The binder covered a patch on a DUF2195 family protein from Rhodanobacteraceae where exposed hydrophobic side chains lay among arginines and an aspartate. It also reached the largely nonpolar segment at the target's N-terminus.

Target sequence: MNHRMWARIVAVLMLACSAASHAAPGRAKSELCPAPFISDGQWSVGPYGPILTLHTTLCGRLADGYDLASVYVEVVKRFSGNPLWYNPQGLRDQVRCHFALFRQDVTFEIEPSLPYVGEARTITSRCKPKVADPDPPAKS

Starting binder, a 68-residue minibinder: MSEEKKEEKKEAIETLIVLIEAKLKEVEGNAKKAKEGGMTPEEYEIALEGNKLDAEMIIKMIEKIKKM

Co-folded model of the target and the binder:
């Protein structure tokens, strides 16, 4: 980690300590921002196959520390019945990755065609694990 | 330690650094939004609790890296 990252870490820790001193009377975090964390979703088809576009709720974007597994359960319950759904292990890692890295995004996409590579590689690929490129058009 | 285990350790550390960066961006984004006046009182309360949880997670991830 470089000096700039350490300075940001220190600033964030100081801010969190100050907020605890001025916090309103406590509420349990699950009561403060309950499920659902996914408001809607739409299927489409891209160059590598199906795409599921997911919309997040305010609670999904603002609250941290809730169980990321429950977000995937919401997705499964609502969208896994569609014939375009496959690669559930890869899709689980993609959902978890988006909420880990890009929590504040209003929408994000998951793609069954992206390979299941495990959570660490999904994260280091910034939620887009590598696929083989489609065949390029022939050059004349 | 085998070459396979060394590569797994490097990947795990890289993963934790990416996650720490993500938590920093969340806290910084909340602070920017609050400064711009774009939060209701309820949103501000939620963001403060989220920032506290992000800080706790950053500490845990740093501790995990140190044990590697």
């Amino acid at each position: 980690m470089n000096h700039r990252m350490w300075a940001r870490i220190v600033a964030v820790l100081m801010l969190a300590c100050s907020a605890a001193s001025h916090a309103a009377p406590g509420r349990a975090k699950s009561e403060l921002c309950p499920a659902p964390f996914i408001s809607d979703g739409q299927w489409s088809v891209g160059p590598y196959g199906p795409i599921l576009t997911l919309h997040t709720t305010l609670c999904g974007r603002l609250a941290d520390g809730y169980d990321l597994a429950s977000v995937y359960v919401e997705v499964v319950k609502r969208f896994s019945g569609n014939p375009l759904w496959y690669n559930p292990q890869g899709l689980r890692d993609q959902v978890r990755c988006h909420f880990a890295l890009f929590r504040q995004d209003v929408t994000f996409e998951i793609e069954p065609s992206l390979p299941y590579v495990g959570e660490a590689r999904t994260i280091t690929s910034r939620c887009k694990p590598k696929v083989a490129d489609p065949d390029p058009p022939a050059k004349s | 330690m085998s070459e396979e285990k060394k590569e797994e350790k490097k990947e795990a550390i890289e993963t934790l650094i990416v996650l720490i960066e993500a938590k920093l961006k969340e806290v910084e984004g909340n602070a920017k939004k609050a400064k711009e006046g774009g939060m209701t009182p309820e949103e501000y309360e939620i963001a403060l609790e989220g920032n506290k949880l992000d800080a706790e997670m950053i500490i845990k991830m740093i501790e995990k890296i140190k044990k590697m």

The binder's first helix lay against target Leu101, Ile123 and the N-terminal segment. Its second helix met target Leu32, Leu62 and Asp64, and also touched that segment. Each trial mutated the parent, meaning the best design so far. All structures and effects on binding described here were computed, and only experiments could confirm them.

Trial 1 changed binder Leu19, which packed against target Ile123 from the first helix, to Val. The variant was far inferior by the score. Valine still reached Ile123, and binder Ile46 gained target Leu58, but binder Glu21 and Leu24 lost their contacts with target Arg8. A shorter side chain, branched close to the backbone, probably seated the helix less well.

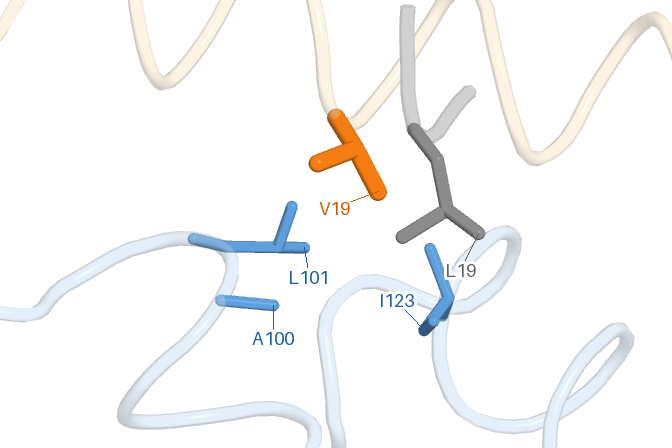
Leu19 to Val, with the old side chain in gray, the new one in orange and target Ala100, Leu101 and Ile123 in blue. Only one of the repeated predictions is pictured each time, with dashes for its possible hydrogen bonds; the description keeps to bonds found in a majority of the models.

Trial 2 mutated Glu28 to Gln, at a first-helix position that formed a salt bridge with target Arg8. This was computed to be unfavorable. Glutamine made no lasting contact, the binder shifted, and packing against target Met5 and Ile9 was lost. An amide resembles a carboxylate in shape but lacks its charge, which may have helped hold this pose.

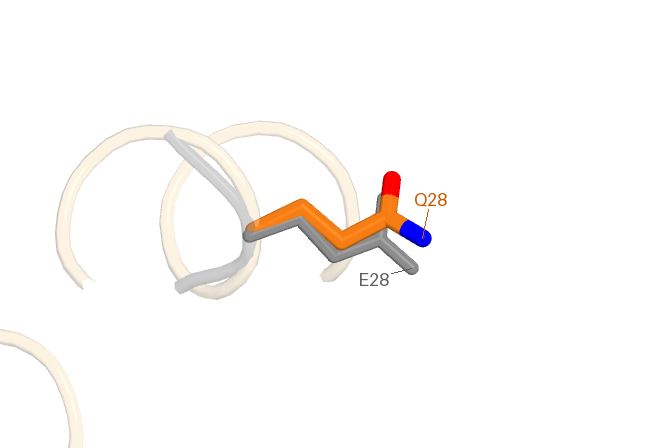
Glu28 to Gln, with the old binder superimposed on the new pose and no target residue near enough to draw.

In trial 3, Ala22 to Leu enlarged a first-helix residue that rested on target Leu101. The result was strongly unfavorable in the computation. The binder could no longer be placed reliably, so its contacts could not be read. The helix may have approached the target too closely here to admit a leucine.

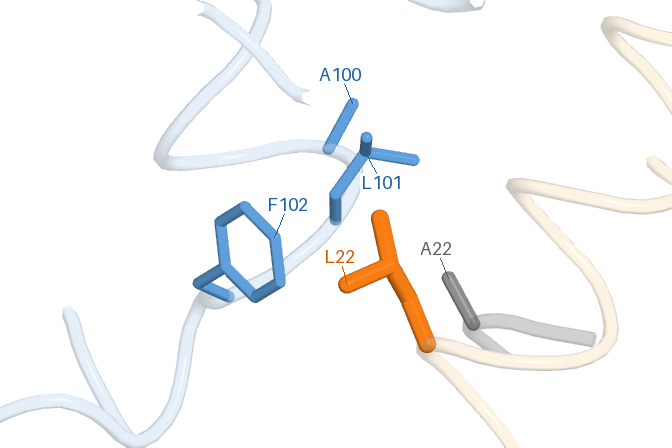
Ala22 to Leu, with the variant overlaid on the parent's pose beside target Ala100, Leu101 and Phe102.

Binder Lys23 paired with target Asp64 while lying near the positive charge of target Arg103. Trial 4, Lys23 to Phe, was inferior by the score. The ring found no stable partner, and the binder moved, gaining a salt bridge from its Glu21 to target Arg126 but losing packing on target Met5, Ile9 and Thr124. Losing the Asp64 pairing apparently outweighed any relief from repulsion.

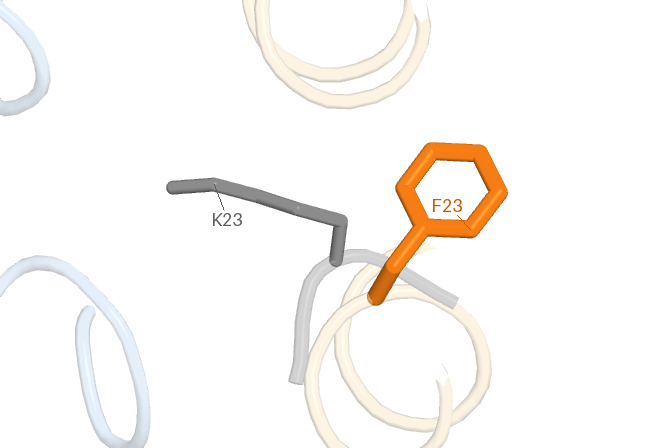
Lys23 to Phe, with the old binder superimposed on the new pose and no target residue in drawing range.

Trial 5 introduced Gly50 to Val in the second helix, where the glycine only grazed target Leu62 and Asp64. It was computed to be highly unfavorable. Valine packed on Leu62, but binder Glu43 lost its own contact with that residue. The added bulk may have propped the helix away, so a new hydrophobic contact need not be a net gain.

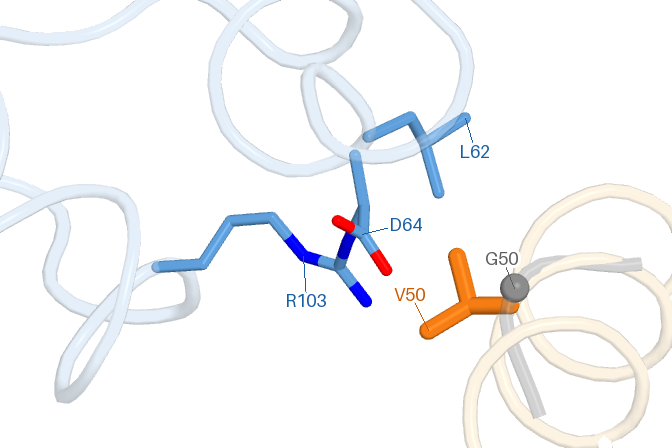
Gly50 to Val beside target Leu62, Asp64 and Arg103.

Trial 6 made the mutation Ile59 to Tyr, at a second-helix residue that leaned on target Leu13. By the score, the variant was inferior to the parent. Tyrosine held no consistent contact, and first-helix packing on target Met5 and Ile9 disappeared. The large ring and its hydroxyl perhaps fitted this aliphatic surface poorly.

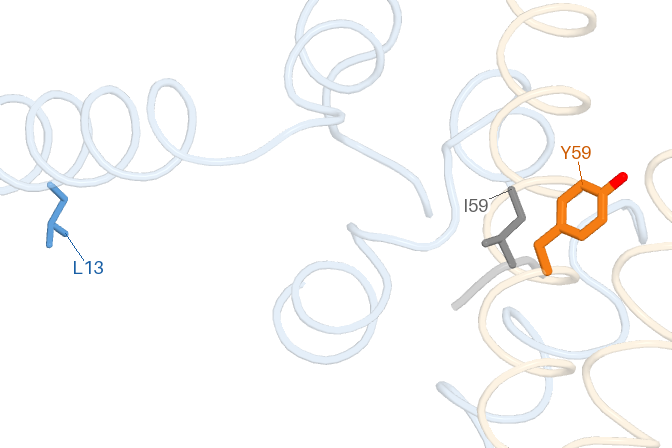
Ile59 to Tyr beside target Leu13.

Binder Glu14 lay against target Thr124 from the first helix, and trial 7 changed it to Asn. The mutation was computed to be unfavorable. Asparagine only brushed Thr124. Its shorter reach, lack of charge or weaker preference for helices could each have contributed.

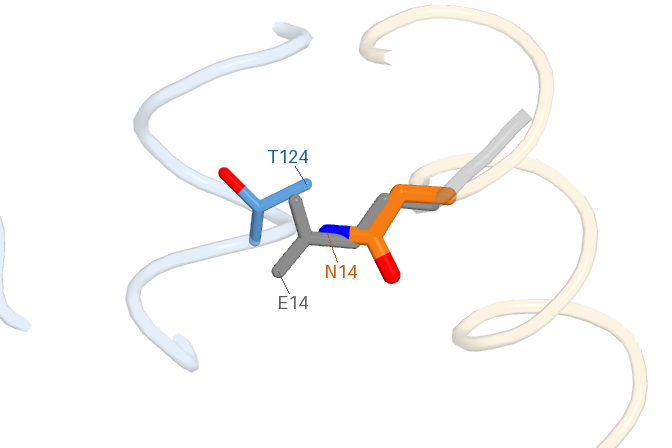
Glu14 to Asn beside target Thr124.

Trial 8 returned to the binder's contact with target Ile123, with Leu19 to Met. This variant was inferior by the score. Methionine touched both Ile123 and Leu101 of the target, while binder Glu43 lost target Leu62. Reaching an extra residue did not compensate, possibly because a flexible, unbranched chain filled the space less snugly than leucine.

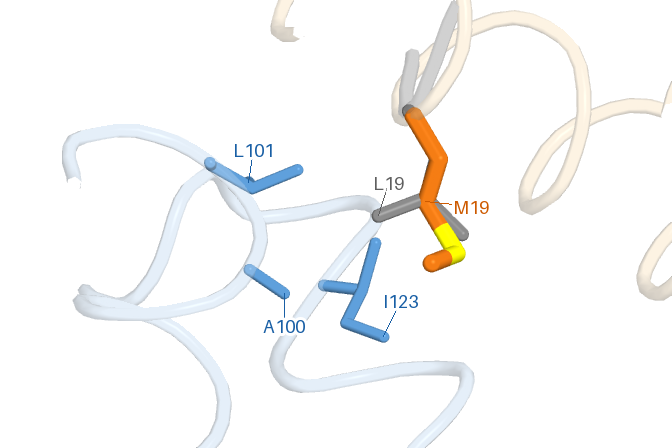
Leu19 to Met among target Ala100, Leu101 and Ile123.

Trial 9, Lys23 to Arg, kept a positive charge at the position paired with target Asp64. The computed effect was very unfavorable. Arginine hydrogen-bonded to the backbone of target Ala100 instead, while staying close to target Arg103. It seemingly retained the repulsion without the compensating salt bridge, which phenylalanine had also lost.

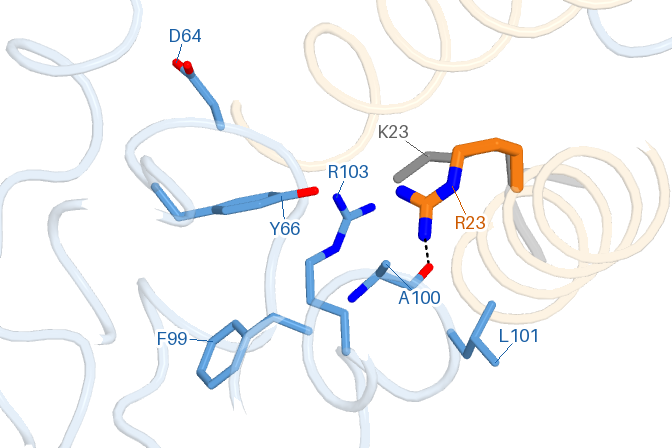
Lys23 to Arg, with nearby target residues including Asp64, Ala100 and Arg103.

In trial 10, Leu24 to Ala trimmed a first-helix side chain that packed on target Arg8, Ile9 and Val12. It was inferior by the score. Alanine kept none of these contacts, and the binder slid into a pose that paired its Glu21 with target Arg126 and gave up further N-terminal packing. The leucine had probably helped anchor that segment.

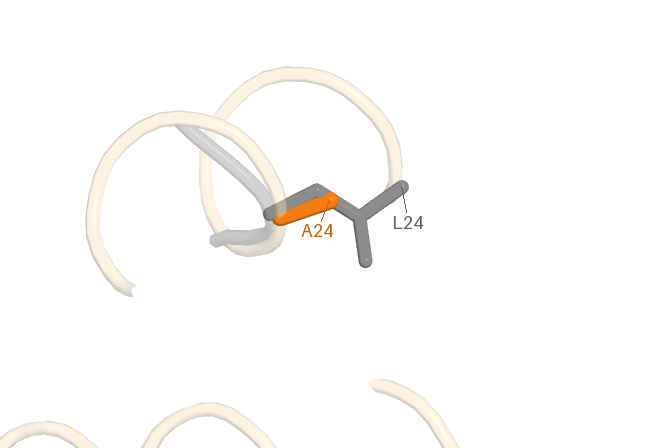
Leu24 to Ala, with the old binder overlaid on the new pose and no target residue close enough to show.

Trial 11 tested Leu19 to Ala, again at the position against target Ile123. This was computed to be strongly unfavorable. No dependable pose emerged. Together with valine and methionine, it suggested that the site needed both the bulk and the shape of leucine.

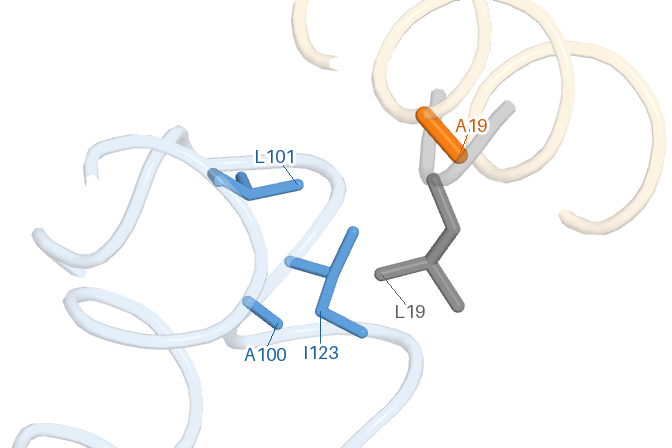
Leu19 to Ala near target Ala100, Leu101 and Ile123.

Binder Ile20 packed against target Ile9 from the first helix. Trial 12, Ile20 to Leu, came out far inferior by the score. The binder's placement became uncertain, leaving no contacts to explain the result. The two residues are isomers, so the position of the branch may have mattered, either at the interface or within the binder's own fold.

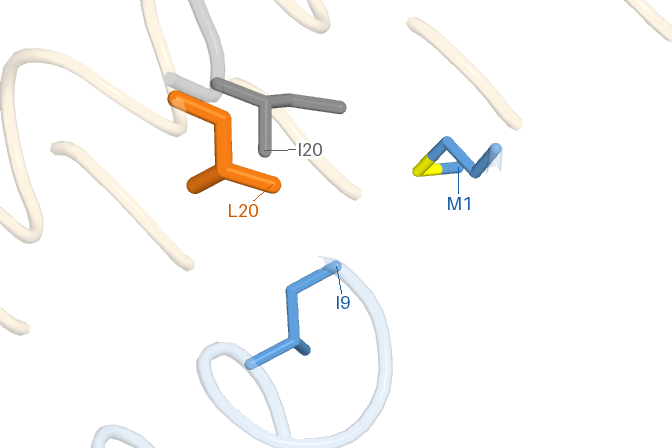
Ile20 to Leu, with the variant superimposed on the parent's pose near target Met1 and Ile9.

Trial 13 placed Ile17 to Trp in the first helix, where the isoleucine touched target Met5. The variant was about level with the parent by the score, and the parent was kept. Tryptophan packed on target Met1 instead, and binder Ile58 lost target Ile9. There seemed to be room for a large ring, but no clear benefit.

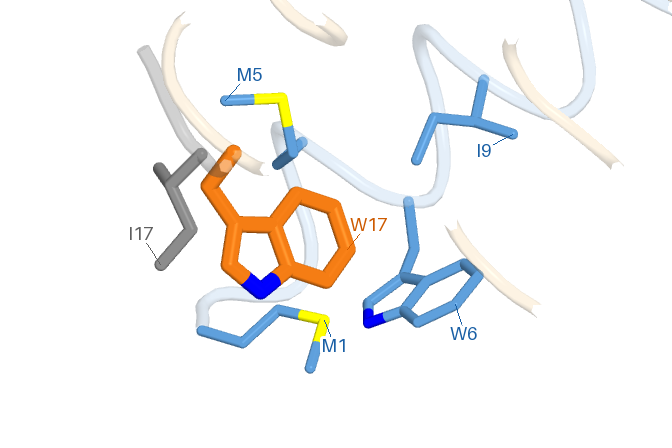
Ile17 to Trp among target Met1, Met5, Trp6 and Ile9.

Trial 14 revisited the residue against target Thr124, with Glu14 to His. It was computed to be markedly unfavorable. Histidine still packed on Thr124, yet binder Glu21 and Glu28 lost their salt bridges to target Arg8. The local contact did not explain this. Both histidine and asparagine removed a negative charge and were weaker helix formers than glutamate, and either feature may have counted.

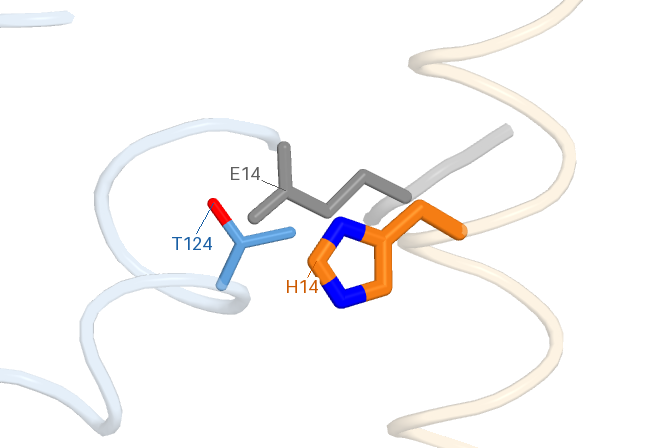
Glu14 to His beside target Thr124.

Trial 15 mutated Met61 to Gly, at a second-helix position with no persistent target contact. The variant was superior by the score and became the parent. Glycine made no contact either, but the pose changed. Binder Leu19 gained target Leu101, Glu26 packed on target Gln104, and Glu21 left target Met5 and Arg8 for a salt bridge with Arg126. The effect was presumably indirect, perhaps through altered packing between the binder's helices. The Arg126 bridge alone was unlikely to explain it, having also appeared in two inferior variants.

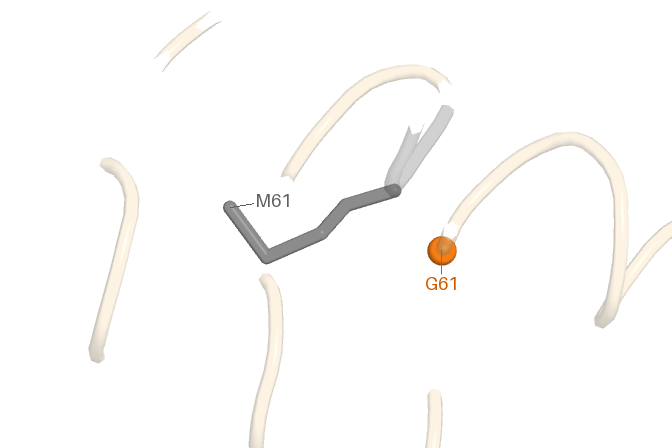
Met61 to Gly, with the old binder superimposed on the new pose and no target residue near enough to appear.

Trial 16 added Leu53 to Phe to the parent carrying Gly61, in which this second-helix leucine only skimmed target Asp64. The mutation was computed to be favorable and was kept. Phenylalanine packed against target Arg27, Asp64 and Tyr66. The pose moved again, and binder Leu19 lost target Leu101 while Ile46 lost target Cys33. An aromatic ring can lie against both arginine and tyrosine, so it plausibly used a surface that leucine had left uncovered.

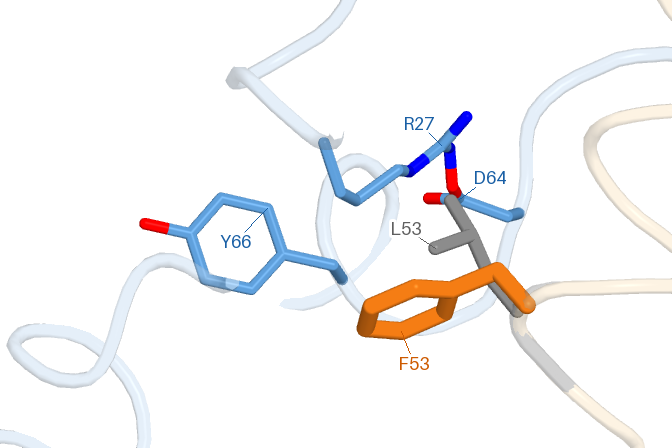
Leu53 to Phe, with the old binder overlaid on the new pose beside target Arg27, Asp64 and Tyr66.

The best design combined Met61 to Gly with Leu53 to Phe. It was far superior to the start by the score, and its interface was predicted with confidence.

Final binder: MSEEKKEEKKEAIETLIVLIEAKLKEVEGNAKKAKEGGMTPEEYEIALEGNKFDAEMIIKGIEKIKKM

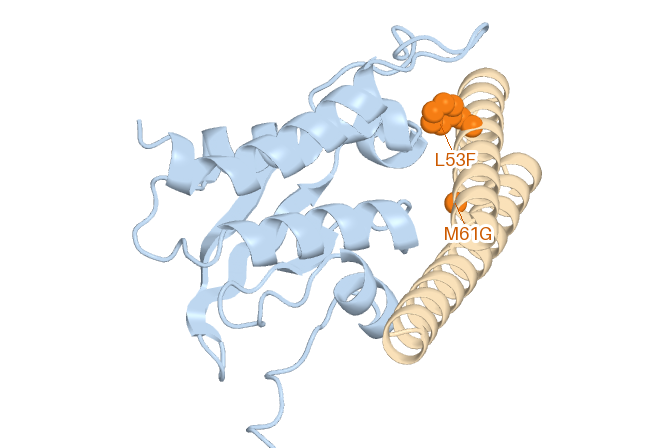
The final complex, with the target in pale blue, the binder in pale orange and the side chains that differ from the start as orange spheres.

The predictions favored a closely fitted hydrophobic center, with binder Thr15, Val18 and Leu19 on target Ile123, and Val18 and a small Ala22 on target Leu101. On the second helix, they favored an aromatic residue at 53 against target Arg27 and Tyr66, and glycine at 50 and 61, with binder Ile46 covering target Leu32 and Leu62.

Around this center, the modelled interface matched acidic side chains to the target's arginines: binder Glu11 with Arg121, Glu21 with Arg126 and Asp54 with Arg103. Binder Glu26 and Asn30 hydrogen-bonded to target Gln104. Contacts with the N-terminal segment and the Lys23 salt bridge were absent from the final pose, so the preferences for binder Ile20, Lys23, Leu24, Glu28 and Ile59 were established only in the starting one.

The predictions argued against adding bulk at binder positions 22 and 50, replacing Leu19 or Glu14, and assuming that similar residues, such as isoleucine and leucine or lysine and arginine, were interchangeable on this target.